The target is the phage tail tube protein GTA-gp10 from Roseicitreum antarcticum.

Target sequence: MGGPNRETVVVTLSDGSALHLRFDINAVCDFEEVMTAGGFDATRELHRMETSVRPTVSAVRAMVYASAREKRPDLTLRHVGDLLRTDGEALVKAAREAMQRAAPDPAPEGEAAEKQTPPNP

Starting nanobody, numbered sequentially: QVQLVESGGGLAQAGGSLRLSCAASGRTSSLKSMAWFRQPPGKEREFVAAGYTDSDLTYYADSVKGRFTISRDNAKNTVYLQMNSLKPEDTAVYYCAASSVIAGMLAGLYQYWGQGTQVTVSS

This is the structural model for those sequences.
Amino acid sequence: MGGPNRETVVVTLSDGSALHLRFDINAVCDFEEVMTAGGFDATRELHRMETSVRPTVSAVRAMVYASAREKRPDLTLRHVGDLLRTDGEALVKAAREAMQRAAPDPAPEGEAAEKQTPPNP
Amino acid sequence: QVQLVESGGGLAQAGGSLRLSCAASGRTSSLKSMAWFRQPPGKEREFVAAGYTDSDLTYYADSVKGRFTISRDNAKNTVYLQMNSLKPEDTAVYYCAASSVIAGMLAGLYQYWGQGTQVTVSS
């Protein structure tokens, strides 16, 4: 449960390097912060990303940025924007895959095991 | 930290209605989203509907759009699922879920889950 898991999407960039994306609760918080600072409705923008109907470029950039922070906290929004110019299609695909792989955070001992087990597919 | 209890499940005839309730207790002031999921017999859990504390935005699975309505009573910390025009394929265990973040349709972002309530729709 602590090591690499299937919630992480690895995308190979055009320069041969790899970017690791994971969309967990921390990433959602970062996405919300970025979108709100930009004057967007974060809830509506997340919905557009989830339904894949014409997401804004700002939302895609924020999603990639937020999803990359676990392994690359040094990336800025401007750096991610530059990556979208060279690797945009791959990054959009990877960001949506990371969203679909979103994993629950571990709950406190005892409560999580009892209450979170039944819904697990 | 947050406990969710579903109620209102049971047997219904096709074309009938049921209303599910989910009462939240504990540290509910931090919740930003609540949703309903369901698990049909022998199938994976699937999204049904979601709503938010600070927005009128709601989401519905295509299979229930126009038939199911999610609503909330903030004073009671309770979310409801009004299920109309029920079909046999609506038979499932229905789960209430809640999160401190804007979680939408993404089951993995929901931190708290109820134990579920059975809904059975006969022909």

The structures and binding effects described here are predicted rather than measured.

After the binder takes leucine in place of Tyr59, isoleucine in place of Ala103 and glutamine in place of Gly104, it likely binds more loosely. No reliable pose emerges, but the loss of CDR2 Tyr59's packing against target His47 may contribute. The other two positions, in CDR3, originally just graze target Glu50.

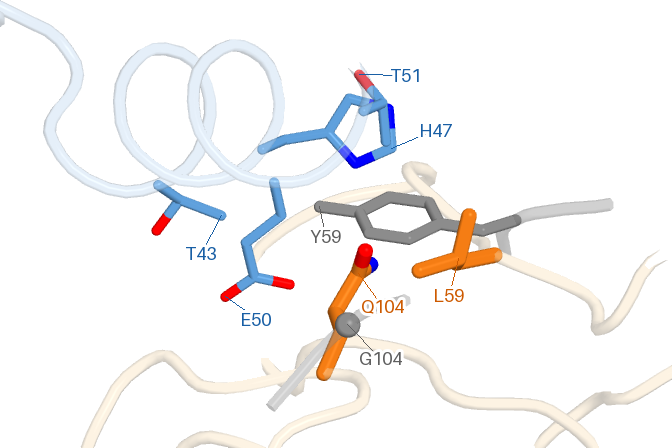
Leu59 and Gln104 swaps near target His47 and Glu50, with old side chains gray, new ones orange and target residues blue. Throughout, dashed lines are the polar contacts of just the one model drawn; the text goes by what most predictions agree on, which may be fewer bonds.

With leucine in place of Tyr52, asparagine in place of Tyr59 and aspartate in place of Gly104, predicted binding suffers greatly against the starting design. The pose is uncertain. The swaps remove rings resting on target Thr43 and His47, and the added acid may repel target Glu50.

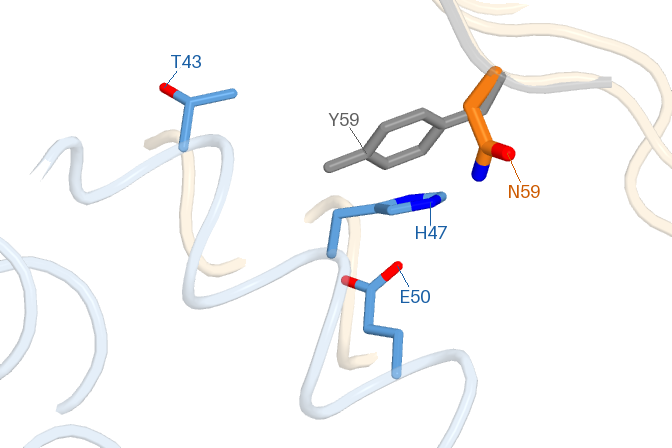
The Asn59 swap, overlaid on the earlier pose, near target His47.

Carrying asparagine in place of Asp54, glutamate in place of Leu57 and arginine in place of Leu106, the complex appears far more stable, making this the best design so far. In CDR2, position 54 still has no steady contact, while Glu57 trades packing on target Thr43 and Arg44 for a salt bridge to Arg44, plausibly outweighing repulsion from target Asp41. In CDR3, Arg106 leaves target Phe23 and Glu50, keeps Met99, reaches Ala102 and hydrogen-bonds to Gln100. The pose shifts, and binder Tyr52 gains a hydrogen bond to target His47.

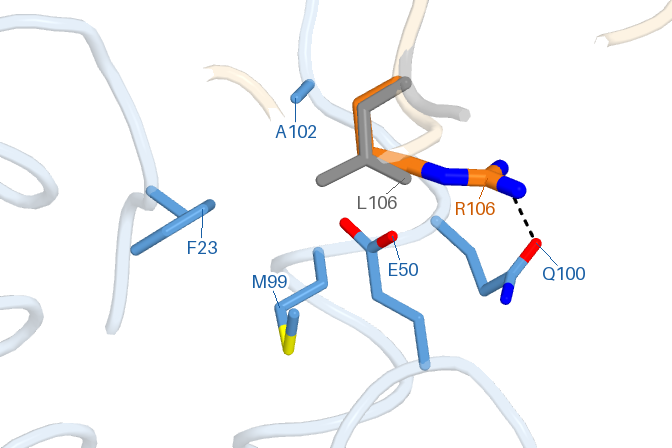
The Arg106 swap near target Met99, Gln100 and Ala102.

After taking threonine in place of Gly104, serine in place of Gly108 and tyrosine in place of Leu109, this new binder likely binds much more loosely. Thr104 hydrogen-bonds to target Glu50, Ser108 meets target Ala103, and Tyr109 bonds to the backbone of target Phe23. These gains apparently cannot offset lost packing, including binder Met105 on target Glu50 and binder Arg106 on target Met99.

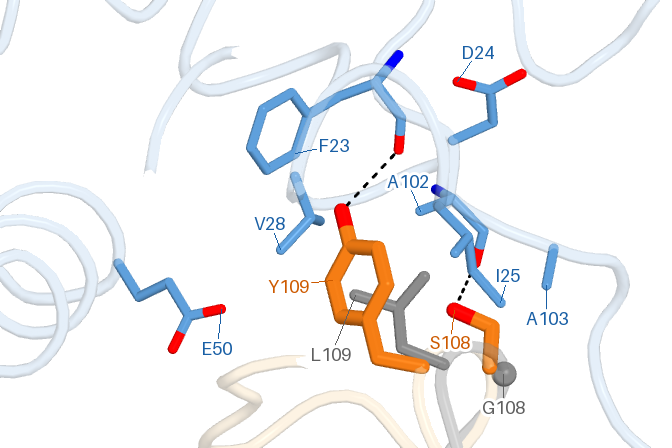
Tyr109 and Ser108 swaps near target Phe23 and Ala103, with the old binder overlaid.

With phenylalanine in place of Tyr52, tyrosine in place of Ile102 and glutamine in place of Arg106, computed binding falls sharply. The mutant cannot be placed reliably. Phenylalanine lacks the hydroxyl to bond with target His47, and tyrosine may crowd Ile102's site against target Glu32, Ala42 and Leu46.

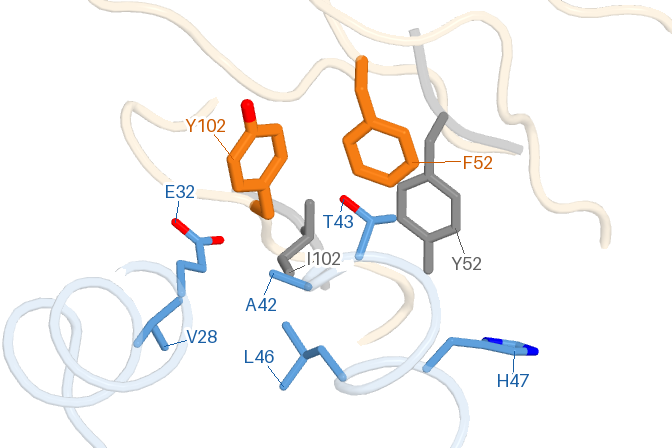
Tyr102 and Phe52 swaps near target Ala42, Leu46 and His47.

Carrying isoleucine in place of Val101, serine in place of Gly104 and histidine in place of Leu109, the complex appears less stable than the best design so far. Ile101 stays on target Val28, Ser104 hydrogen-bonds to target His47 and Glu50, and His109 bonds to the backbone of target Phe23. However, the pose shifts and binder Tyr52 loses target His47, perhaps costing more than the new bonds supply.

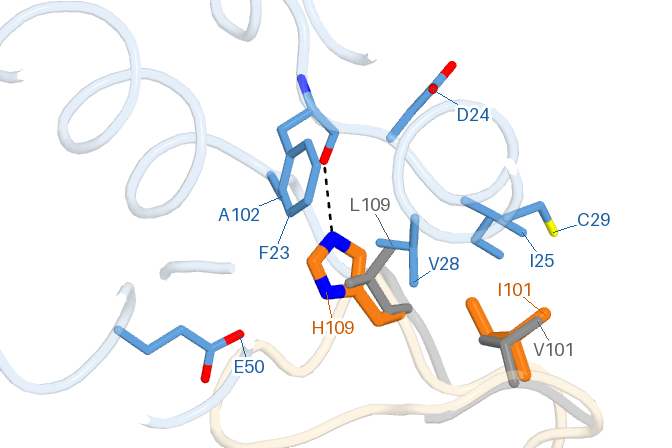
His109 and Ile101 swaps near target Phe23, Ile25 and Val28, with the old binder overlaid.

After taking threonine in place of Lys32, arginine in place of Tyr52 and phenylalanine in place of Leu109, the binder likely binds far more weakly. Its pose is unresolved, but threonine cannot reproduce the salt bridge from CDR1 Lys32 to target Glu32, and arginine removes the ring lying against target Thr43 and His47.

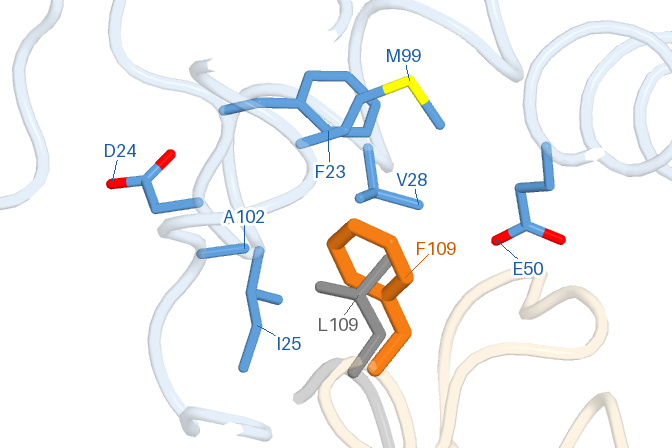
The Phe109 swap near target Phe23, Ile25 and Val28.

With alanine in place of Ser33, serine in place of Asn54 and serine in place of Arg106, predicted binding improves, and this mutant becomes the best design so far. Position 33 still makes no steady contact, and Ser54 only brushes target Thr43. The small Ser106 exchanges arginine's contacts for hydrogen bonds to target Glu50 and the Met99 backbone. As the pose shifts, binder Tyr59 bonds to the backbone of target Arg44, and binder Ile102 reaches target Thr43. The gain cannot be assigned to one swap.

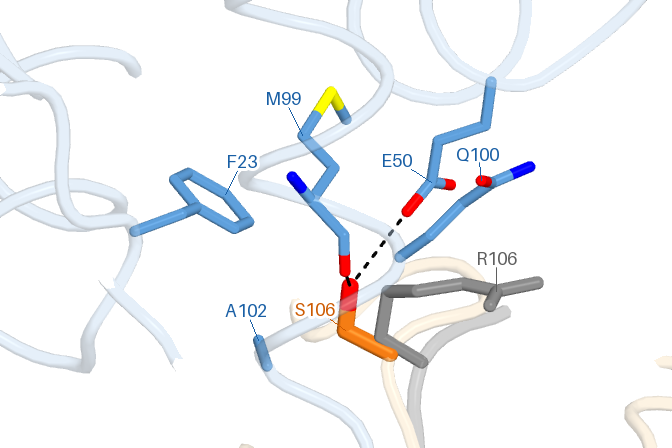
The Ser106 swap near target Glu50 and Met99.

Carrying alanine in place of Ser54, leucine in place of Tyr59 and phenylalanine in place of Ile102, the complex appears much less stable than that design. No dependable pose results. Leucine cannot keep tyrosine's hydrogen bond to target Arg44, and a ring may again be too bulky beside target Ala42 and Leu46.

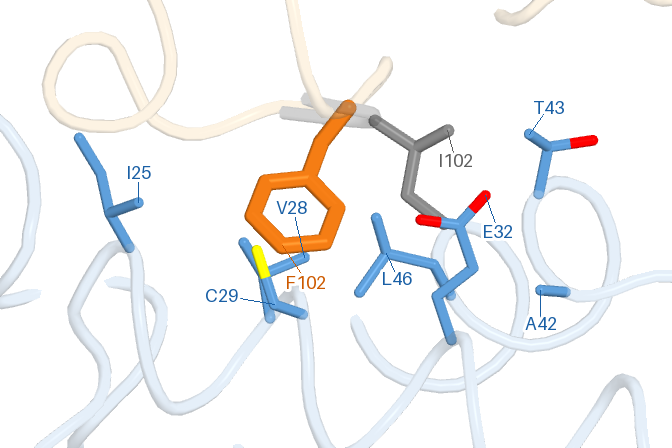
The Phe102 swap, overlaid on the earlier pose, near target Ala42 and Leu46.

After taking phenylalanine in place of Tyr59, histidine in place of Ser106 and tryptophan in place of Leu109, the binder likely binds far more loosely. The new contacts are uncertain. The hydroxyls of Tyr59 and Ser106 disappear, and tryptophan may overfill leucine's site on target Phe23, Asp24, Ile25 and Val28.

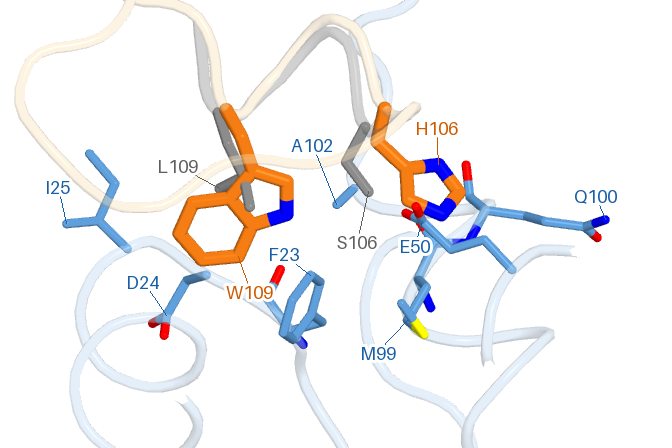
Trp109 and His106 swaps, overlaid on the earlier pose, near target Phe23 and Glu50.

With phenylalanine in place of Tyr52, serine in place of Tyr59 and phenylalanine in place of Gly108, modelled binding suffers badly. Both tyrosines contacting target His47 are gone. Gly108 normally pairs backbone to backbone with target Ala102, an approach that a ring might obstruct, though no trustworthy pose confirms this.

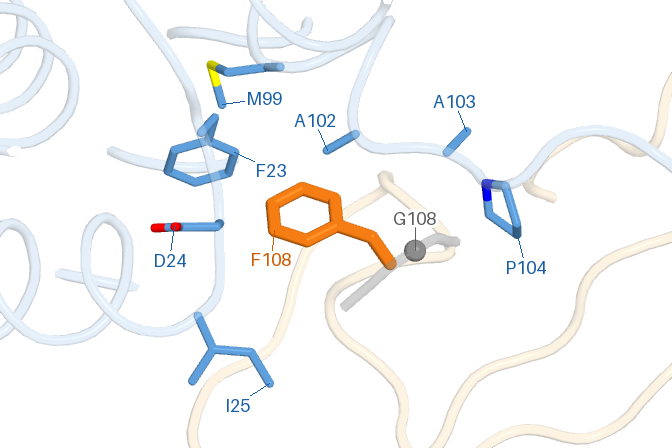
The Phe108 swap, overlaid on the earlier pose, near target Ala102 and Pro104.

Carrying alanine in place of Tyr59, isoleucine in place of Ser106 and leucine in place of Gly108, the complex appears far less stable than the best design so far. Its geometry is unclear, but these nonpolar side chains cannot supply hydrogen bonds to target Arg44, Glu50 or Met99.

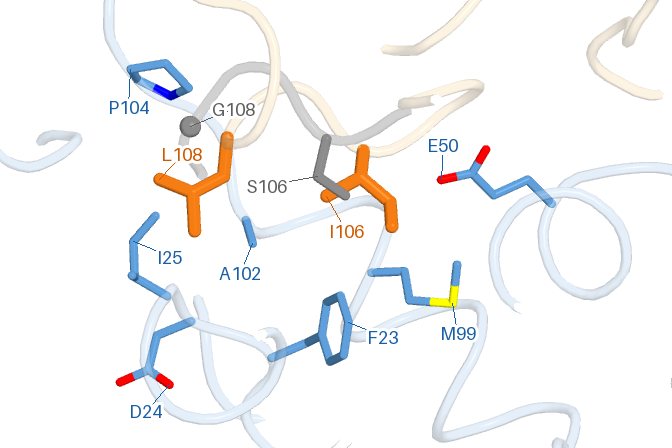
Ile106 and Leu108 swaps near target Glu50, Met99 and Ala102.

After taking serine in place of Tyr52, histidine in place of Ser54 and methionine in place of Leu109, the binder likely binds much more weakly. Neither Ser52 nor His54 holds the target steadily. Met109 keeps target Phe23 but leaves Asp24, Ile25 and Val28 for Leu46. The shifted pose also breaks the hydrogen bonds from Tyr59 to target Arg44 and from Ser106 to target Glu50, suggesting that the damage spreads beyond the swapped sites.

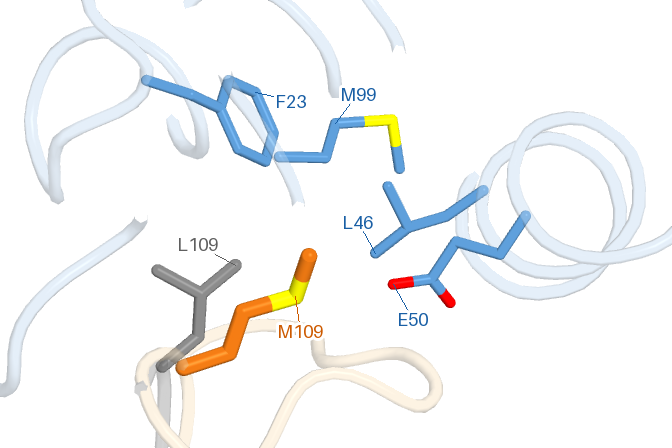
The Met109 swap near target Phe23 and Leu46, with the old binder overlaid.

With arginine in place of Tyr52, aspartate in place of Glu57 and isoleucine in place of Leu109, expected binding drops steeply. Without a reliable pose the cause stays open. Tyrosine's ring no longer meets target His47, the shorter acid may reach target Arg44 poorly, and isoleucine's branching may not suit leucine's site.

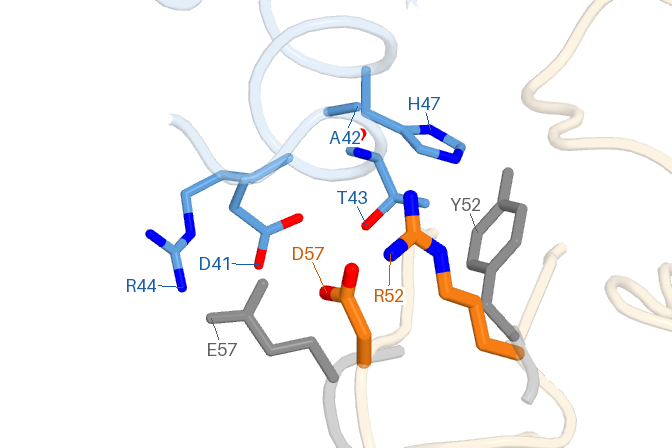
Arg52 and Asp57 swaps, overlaid on the earlier pose, near target Asp41, Arg44 and His47.

Carrying tyrosine in place of Glu57, glutamine in place of Tyr59 and methionine in place of Ser106, the complex appears less stable than the best design so far. In a shifted pose, Tyr57 and Gln59 hydrogen-bond to target His47, and Met106 nestles against nonpolar target residues including Phe23, Leu46 and Met99. This seemingly fails to repay losing Glu57's salt bridge, Ser106's hydrogen bonds and Tyr52's hold on target His47.

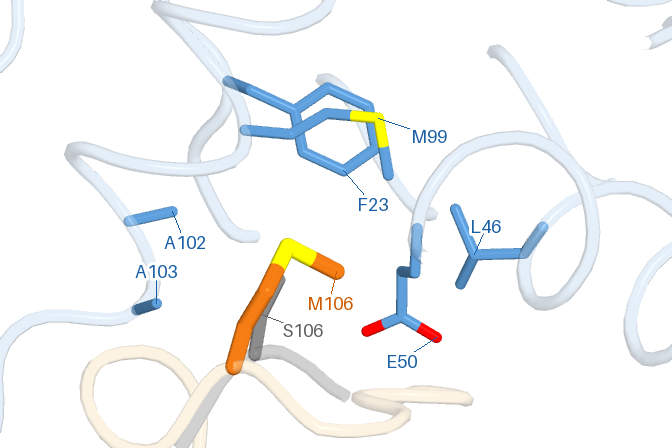
The Met106 swap near target Phe23, Leu46 and Met99.

After taking leucine in place of Glu57, proline in place of Met105 and serine in place of Gln111, the binder likely binds far more loosely. No pose is convincing. Leucine forfeits the salt bridge to target Arg44, and proline, rigid and lacking an amide hydrogen, may disrupt Met105's backbone bond to target Glu50. Gln111 offers only a glancing contact with target Ile25 to lose.

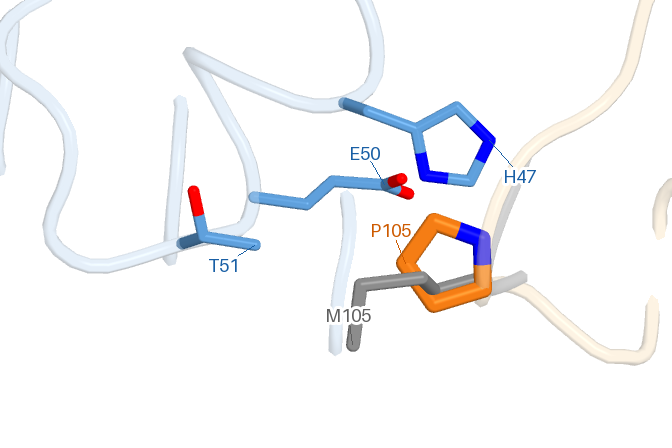
The Pro105 swap, overlaid on the earlier pose, near target Glu50.

The best design overall carries alanine in place of Ser33, serine in place of Asp54, glutamate in place of Leu57 and serine in place of Leu106. It is predicted to bind far better than the start, with moderate confidence in its modelled interface.

Final sequence: QVQLVESGGGLAQAGGSLRLSCAASGRTSSLKAMAWFRQPPGKEREFVAAGYTSSDETYYADSVKGRFTISRDNAKNTVYLQMNSLKPEDTAVYYCAASSVIAGMSAGLYQYWGQGTQVTVSS

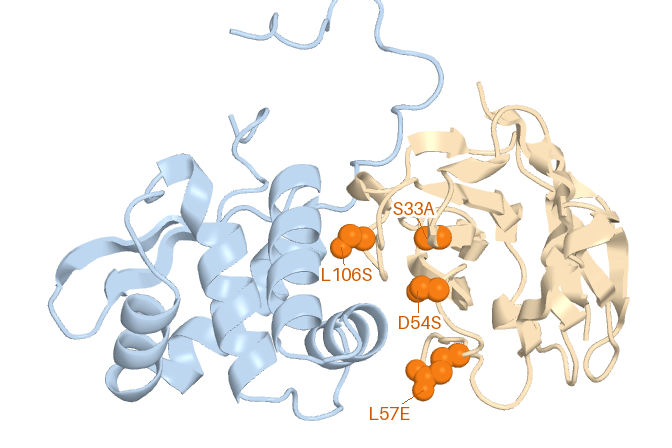
The final complex, target pale blue and binder pale orange, with changed side chains as orange spheres.

The predictions favor a binder that meets target Thr43, Arg44 and His47 with tyrosines at 52 and 59, offering both rings and hydroxyls. They favor complementary charges, with Glu57 opposite target Arg44 and Lys32 opposite target Glu32. In CDR3, aliphatic side chains supply the packing: Val101 on target Val28, Ile102 on target Ala42 and Leu46, and Leu109 on target Phe23 and Ile25. Ser106 and the Met105 backbone hydrogen-bond to target Glu50, while Gly108 pairs with the backbone of target Ala102.

The predictions disfavor replacing either tyrosine or Leu109, adding rings at 102, enlarging the glycines at 104 and 108, and gaining new hydrogen bonds at the expense of established contacts. Because every mutant combines several swaps, these preferences for individual positions remain inferences.